# Side-chain swaps in a minibinder against a bacterial DUF1801 protein

The site on this bacterial DUF1801 domain-containing protein posed a mixed chemical problem. Aromatic rings and a methionine offered surface to bury, while nearby arginines and a lysine carried charges that needed either partners or water. A 65-residue helical minibinder had to accommodate both.

Target sequence: MELTEYLANIPKSRKSRFESIRKRIKILYLKAKESMRYKMPTYEFAEGWVALANQKSYISLYTCSFAHIAEFKDKHGTIKTGRGCINFRDRDEIPLTDLDSVIQSAMEFRH

Starting binder: GEEEEEERIKKEIIEVFKKLDKEELENMSPDELLEFVKEQGVNISPELFEADDVFYVAIQVAENQ

Computed backbone of the complex, before any changes:
Amino acid sequence: MELTEYLANIPKSRKSRFESIRKRIKILYLKAKESMRYKMPTYEFAEGWVALANQKSYISLYTCSFAHIAEFKDKHGTIKTGRGCINFRDRDEIPLTDLDSVIQSAMEFRH
Amino acid sequence: GEEEEEERIKKEIIEVFKKLDKEELENMSPDELLEFVKEQGVNISPELFEADDVFYVAIQVAENQ
Repeated sequence: MELTEYLANIPKSRKSRFESIRKRIKILYLKAKESMRYKMPTYEFAEGWVALANQKSYISLYTCSFAHIAEFKDKHGTIKTGRGCINFRDRDEIPLTDLDSVIQSAMEFRH
Repeated sequence: GEEEEEERIKKEIIEVFKKLDKEELENMSPDELLEFVKEQGVNISPELFEADDVFYVAIQVAENQ
């Protein structure tokens, strides 16, 4: 599935929320490579990356490790997280400005 | 215990993914990666390994290639 088709298939109820996060990534990292790795929009800046996916039950922002999301989780404890991802349920308010530091931490990560 | 079972299942998933190269892994979504592992005979405990968990194992394997 190409990126354009992926974006077109996002449910109407989620399009604004998905695009608001995608805009933060692109504003912060205009030159990031946008591709469909693992069949989801993936944004790479040198060795750093994030990915943004429309899942069955939530919108997921993926990073490579919990270290990038730990501070976000501490501040927003009711928003669900996984091993390195933040999973926004439809009822969650998305604190967009607090995502900037998550995105920056992940995209600036180097070996 | 639950930690020992999680580690056992993770090792099984790693062995499945090692049969694939990076391009093959990256051409599957997290849901497809989970289904692939199940098709290969790994008995997934859904409380321990959802699609996201399997995805992070795939990333680990792909980075070592």

All structures and binding effects here are model predictions, and experiments might show otherwise. Each variant was made from the incumbent, the best design up to that point, and compared with it. Swapped residues always belong to the binder.

## Variant 1

With Phe49 to Tyr and Ile59 to Thr, the design was predicted to bind better and became the incumbent. Loop residue 49 went from grazing target Arg83 to packing against it, while Thr59 in helix 4 still lay against target Tyr38 and Trp49. Binder Gln60 gained a hydrogen bond to the backbone of target Cys64, although binder Tyr56 lost some backbone bonds of its own. Neither swap could be credited separately.

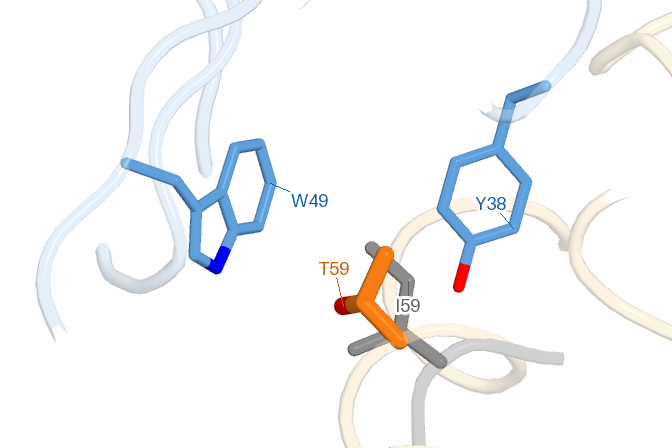
Ile59 to Thr beside target Tyr38 and Trp49, with the old side chain gray, the new one orange and target residues blue. Throughout, dashed lines are the polar contacts of just the one model drawn; a bond that most other predictions lack is treated as absent in the text.

## Variant 2

Lys22 to Phe and Ser29 to Tyr made predicted affinity fall sharply. Phe22 in helix 2 removed a positive charge near target Arg37 but hardly reached that residue. Tyr29, in a loop, rested on target Lys39 as serine had. Binder Glu32, Leu33 and Phe55 all lost packing, suggesting that the added bulk unsettled the interface.

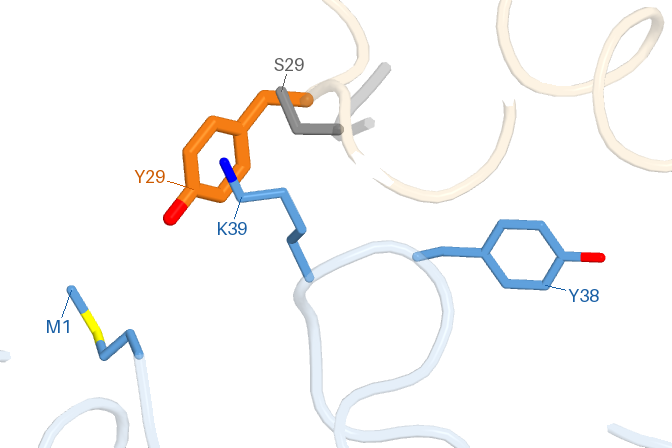
Ser29 to Tyr near target Tyr38 and Lys39.

## Variant 3

Leu33 to Tyr was expected to give a weaker binder. Both side chains packed from helix 3 onto target Tyr38, but binder Phe55 now lost contact with target Trp49. The larger ring may have disturbed its neighbors without finding a new partner.

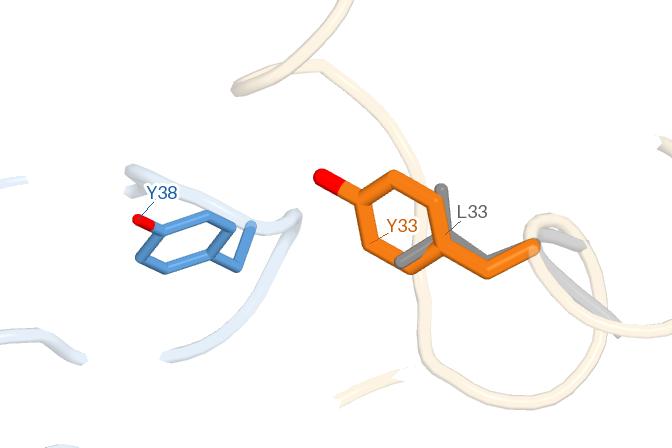
Leu33 to Tyr beside target Tyr38.

## Variant 4

Phe55 to Gln was predicted to bind far worse. From helix 4, phenylalanine had packed against target Tyr38, Met40, Trp49 and Tyr62, whereas glutamine reached only the tyrosines. A polar amide was probably a poor substitute for a ring in this hydrophobic cluster.

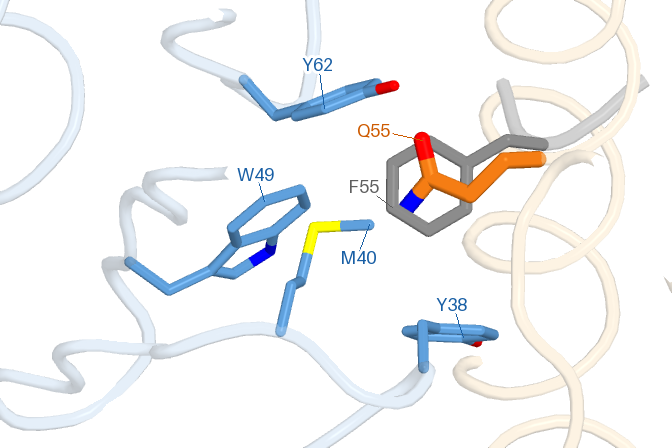
Phe55 to Gln among target Tyr38, Met40, Trp49 and Tyr62.

## Variant 5

Predicted affinity also decreased steeply with Phe55 to Ser. Serine only brushed target Tyr62, presumably leaving the cluster unfilled. The losses spread: binder Pro30 left target Met40, and binder Asp52 lost its hydrogen bond to target Tyr62.

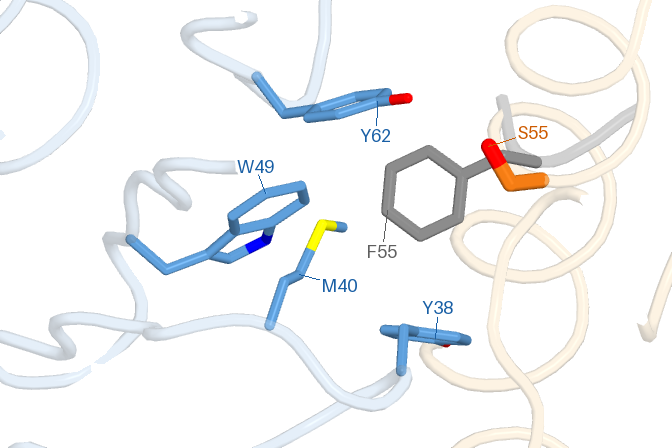
Phe55 to Ser with target Tyr38, Met40, Trp49 and Tyr62.

## Variant 6

Tyr56 to Glu was expected to reduce affinity greatly. This helix 4 position still packed on target Arg83, but the new acid formed no salt bridge, and binder Gln60 lost its bond to the target Cys64 backbone. A broad ring seemed to suit this spot better than a complementary charge.

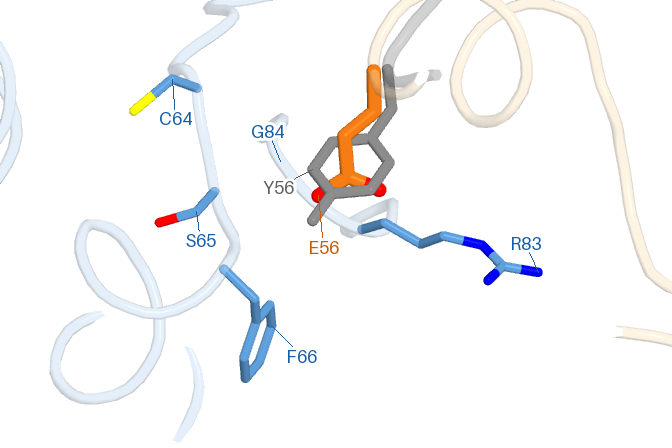
Tyr56 to Glu near target Cys64, Arg83 and Gly84.

## Variant 7

Glu26 to Gln with Tyr49 to His left predicted affinity about the same, and the incumbent stayed. In helix 2, Gln26 traded a salt bridge to target Arg37 for a hydrogen bond. His49 made no lasting target contact, and binder Asp53 lost its salt bridge to target Arg83. The swaps could have been individually neutral or could have cancelled.

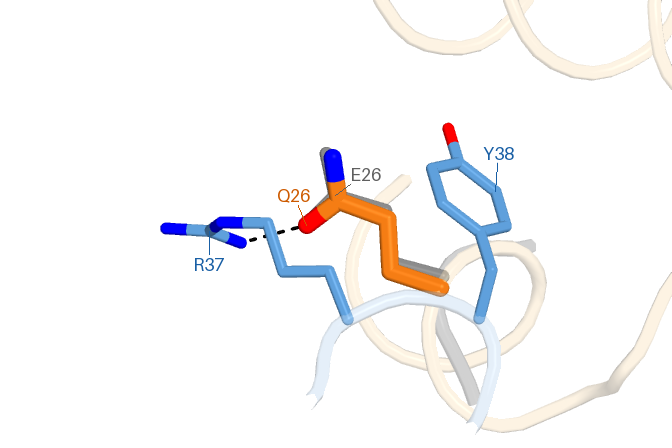
Glu26 to Gln beside target Arg37 and Tyr38.

## Variant 8

Leu48 to Ile together with Phe55 to Arg was predicted to bind much worse. Loop residue 48 kept its backbone hydrogen bond to target Arg83, and Arg55 touched the same residues as phenylalanine. Placing a charge in a hydrophobic cluster was the likelier cost, though a contribution from Ile48 could not be excluded.

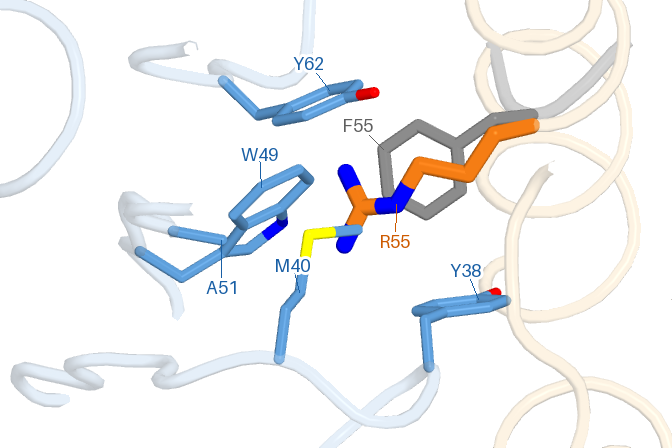
Phe55 to Arg among target Tyr38, Met40, Trp49 and Tyr62.

## Variant 9

Lys22 to Trp and Asp53 to Gln were expected to make a far weaker binder. Trp22 found no stable partner. Gln53 in helix 4 still packed on target Arg83 but could not form aspartate's salt bridge, and binder Asp52 lost a hydrogen bond to target Asn87. Either the lost charge pair or the unpartnered ring may have been responsible.

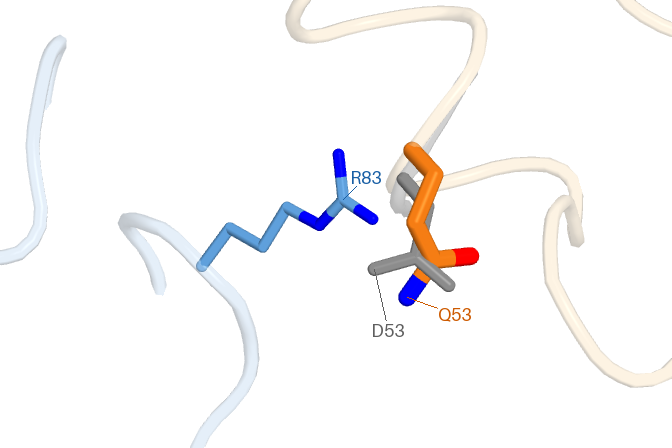
Asp53 to Gln beside target Arg83.

## Variant 10

Predicted affinity rose with Glu26 to Gln alone, making this the new incumbent. Glutamine hydrogen-bonded to target Arg37 in place of the salt bridge and kept both its packing and its backbone bond to target Tyr38. A neutral amide may cost less to withdraw from water than a carboxylate. The result suggested that His49 had offset this benefit in variant 7.

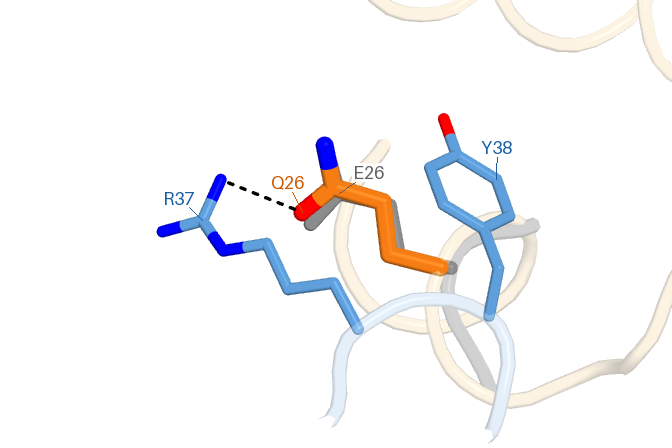
Glu26 to Gln with target Arg37 and Tyr38.

## Variant 11

The pair Asp52 to Asn and Ala62 to Ser was predicted to bind worse. In helix 4, Asn52 kept hydrogen bonds to target Tyr62 and Asn87 but exchanged target Tyr58 for target Gln55. Ser62, like alanine, only skimmed target Tyr38. A carboxylate may accept these bonds better than an amide, though the swaps were not separated.

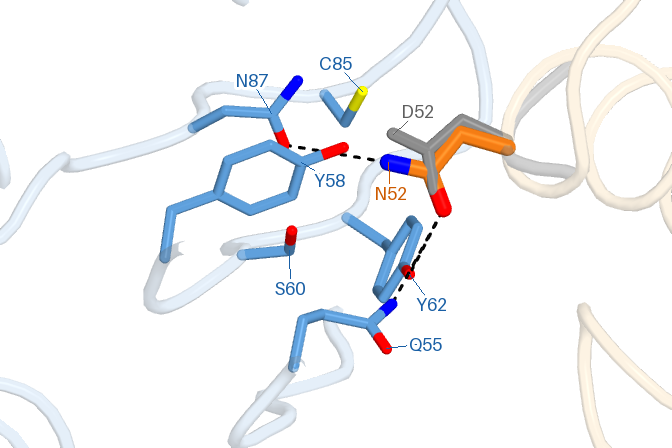
Asp52 to Asn among target Gln55, Tyr58, Tyr62 and Asn87.

## Variant 12

Glu6 to Trp made little difference to predicted affinity and was not kept. In helix 1, a salt bridge to target Arg83 gave way to packing on the same arginine. That new contact may have balanced the lost charge pair and losses around binder Asp52, Asp53 and Phe55.

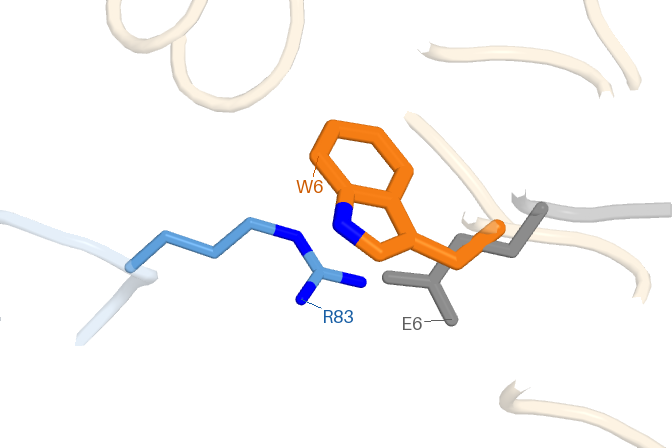
Glu6 to Trp beside target Arg83.

## Variant 13

Tyr56 to Glu, now in the Gln26 background, again caused a large decrease in predicted affinity. Glutamate touched target Arg83 without a salt bridge, binder Gln60 again lost target Cys64, and binder Asp52 lost its bond to target Tyr58. The ring might help to seat helix 4.

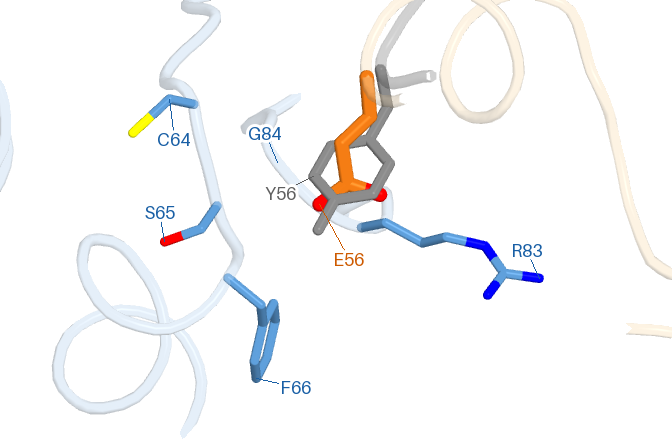
Tyr56 to Glu with target Cys64, Arg83 and Gly84.

## Variant 14

Combining Asp52 to Ser with Glu63 to Tyr was expected to reduce affinity severely. Ser52 lost the hydrogen bonds to target Tyr58, Tyr62 and Asn87. Farther along helix 4, Tyr63 kept a hydrogen bond to target Trp49 and added packing on it and on target His111. The broken network at position 52 seemed the more probable cause.

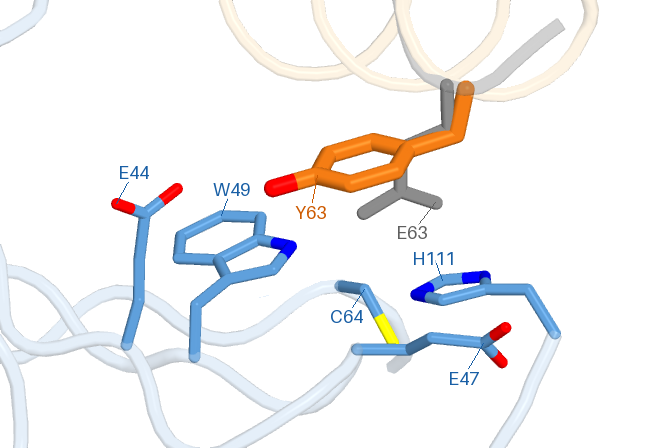
Glu63 to Tyr near target Trp49 and His111.

## Variant 15

Asp52 to Val was predicted to bind worse. Valine's side chain cannot hydrogen-bond, and it abandoned aspartate's partners, merely grazing target Arg83. Binder Asp53 also lost its salt bridge to that arginine. This single swap supported a need for polar bonding at position 52.

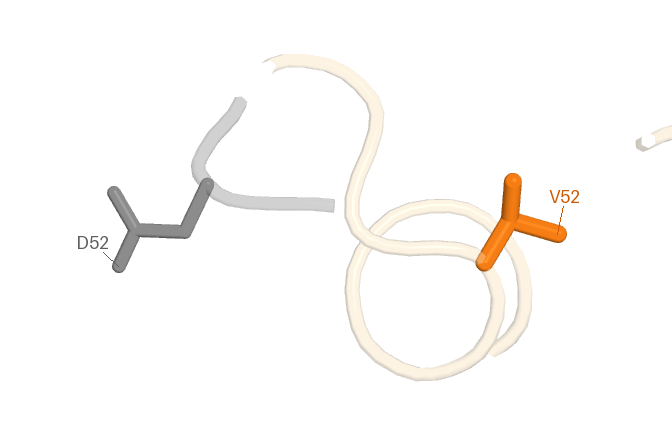
Asp52 to Val, with the old binder laid onto the new pose and no target residue close enough to draw.

## Variant 16

Phe55 to Ala plus Glu63 to Ala was expected to yield a weaker binder. Ala55 scarcely reached target Tyr62, and Ala63 gave up the hydrogen bond to target Trp49. The contacts did not explain why the penalty was milder than for other replacements of Phe55.

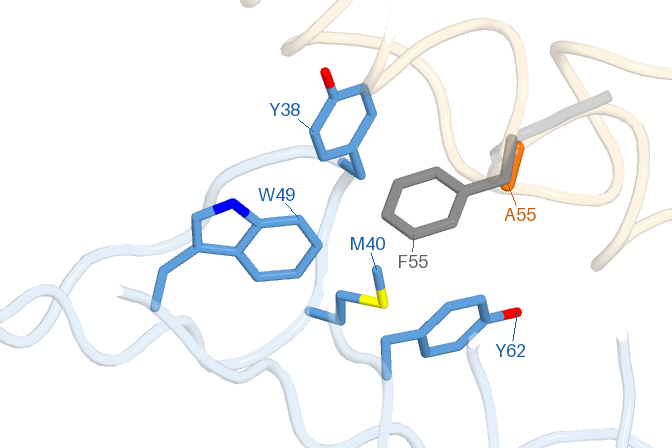
Phe55 to Ala with target Tyr38, Met40, Trp49 and Tyr62.

## Variant 17

With Glu12 to Gln, predicted affinity was essentially unchanged, so the incumbent remained. Neither residue at this helix 1 position made a lasting target contact, which probably explained the indifference.

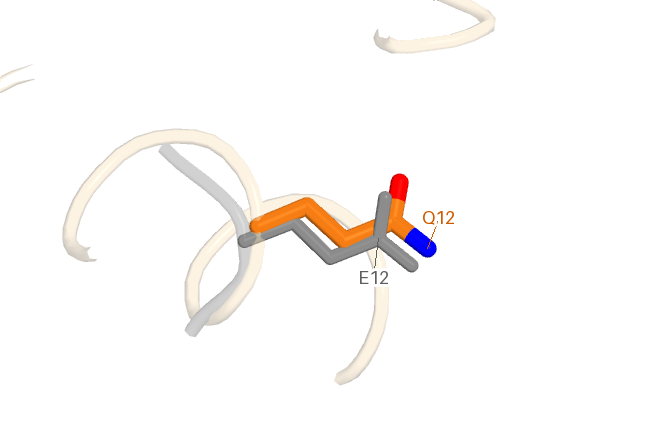
Glu12 to Gln, with no target residue close enough to draw.

## Variant 18

Predicted affinity fell substantially with Ala58 to Trp and Ala62 to Gly. Both helix 4 alanines had only brushed target Tyr38. Trp58 packed on it and hydrogen-bonded to it, while Gly62 lost touch. Binder Thr59 came off that tyrosine, and binder Gln26 lost its bond to target Arg37. Tryptophan may have crowded the interface, or glycine loosened the helix.

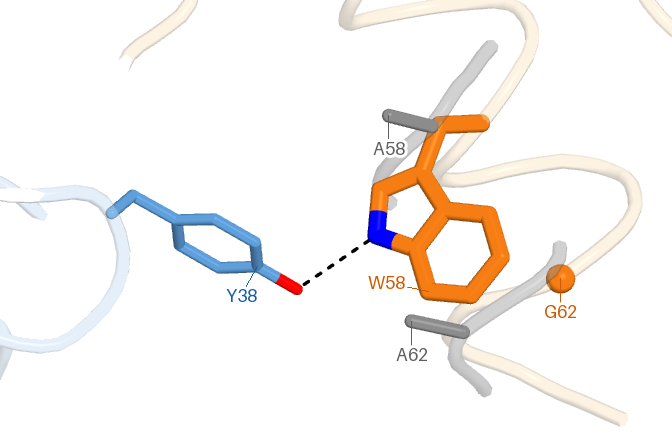
Ala58 to Trp and Ala62 to Gly beside target Tyr38.

## The final design

The best design overall was variant 10, carrying Glu26 to Gln, Phe49 to Tyr and Ile59 to Thr. It was predicted to bind better than the starting design, with a confidently modelled interface.

Final binder: GEEEEEERIKKEIIEVFKKLDKEELQNMSPDELLEFVKEQGVNISPELYEADDVFYVATQVAENQ

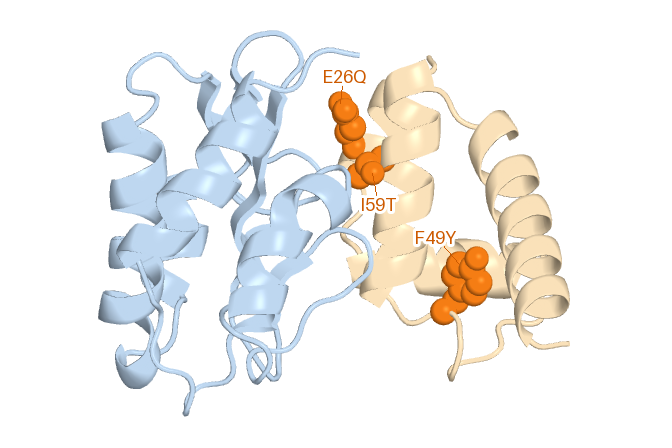
The final complex, with the target pale blue, the binder pale orange and side chains that differ from the start as orange spheres.

## What this target wants

The predictions favored an interface carried mainly by helix 4. Binder position 55 was best as phenylalanine, against target Tyr38, Met40, Trp49 and Tyr62. Position 52 favored aspartate, accepting hydrogen bonds from target Tyr58, Tyr62 and Asn87, and position 56 favored tyrosine over glutamate against target Arg83. In helix 2, neutral Gln26 outperformed glutamate beside target Arg37. Binder Tyr49, Asp53 and Thr59 also belonged to the favored set, though none was tested alone.

The predictions argued against small, polar or charged residues at binder position 55, removing the carboxylate at 52, and tyrosine at 33. Large rings at 22, 29 and 58 fared poorly too, but only ever in paired swaps. Near this target's arginines, an opposite charge was not automatically the better choice.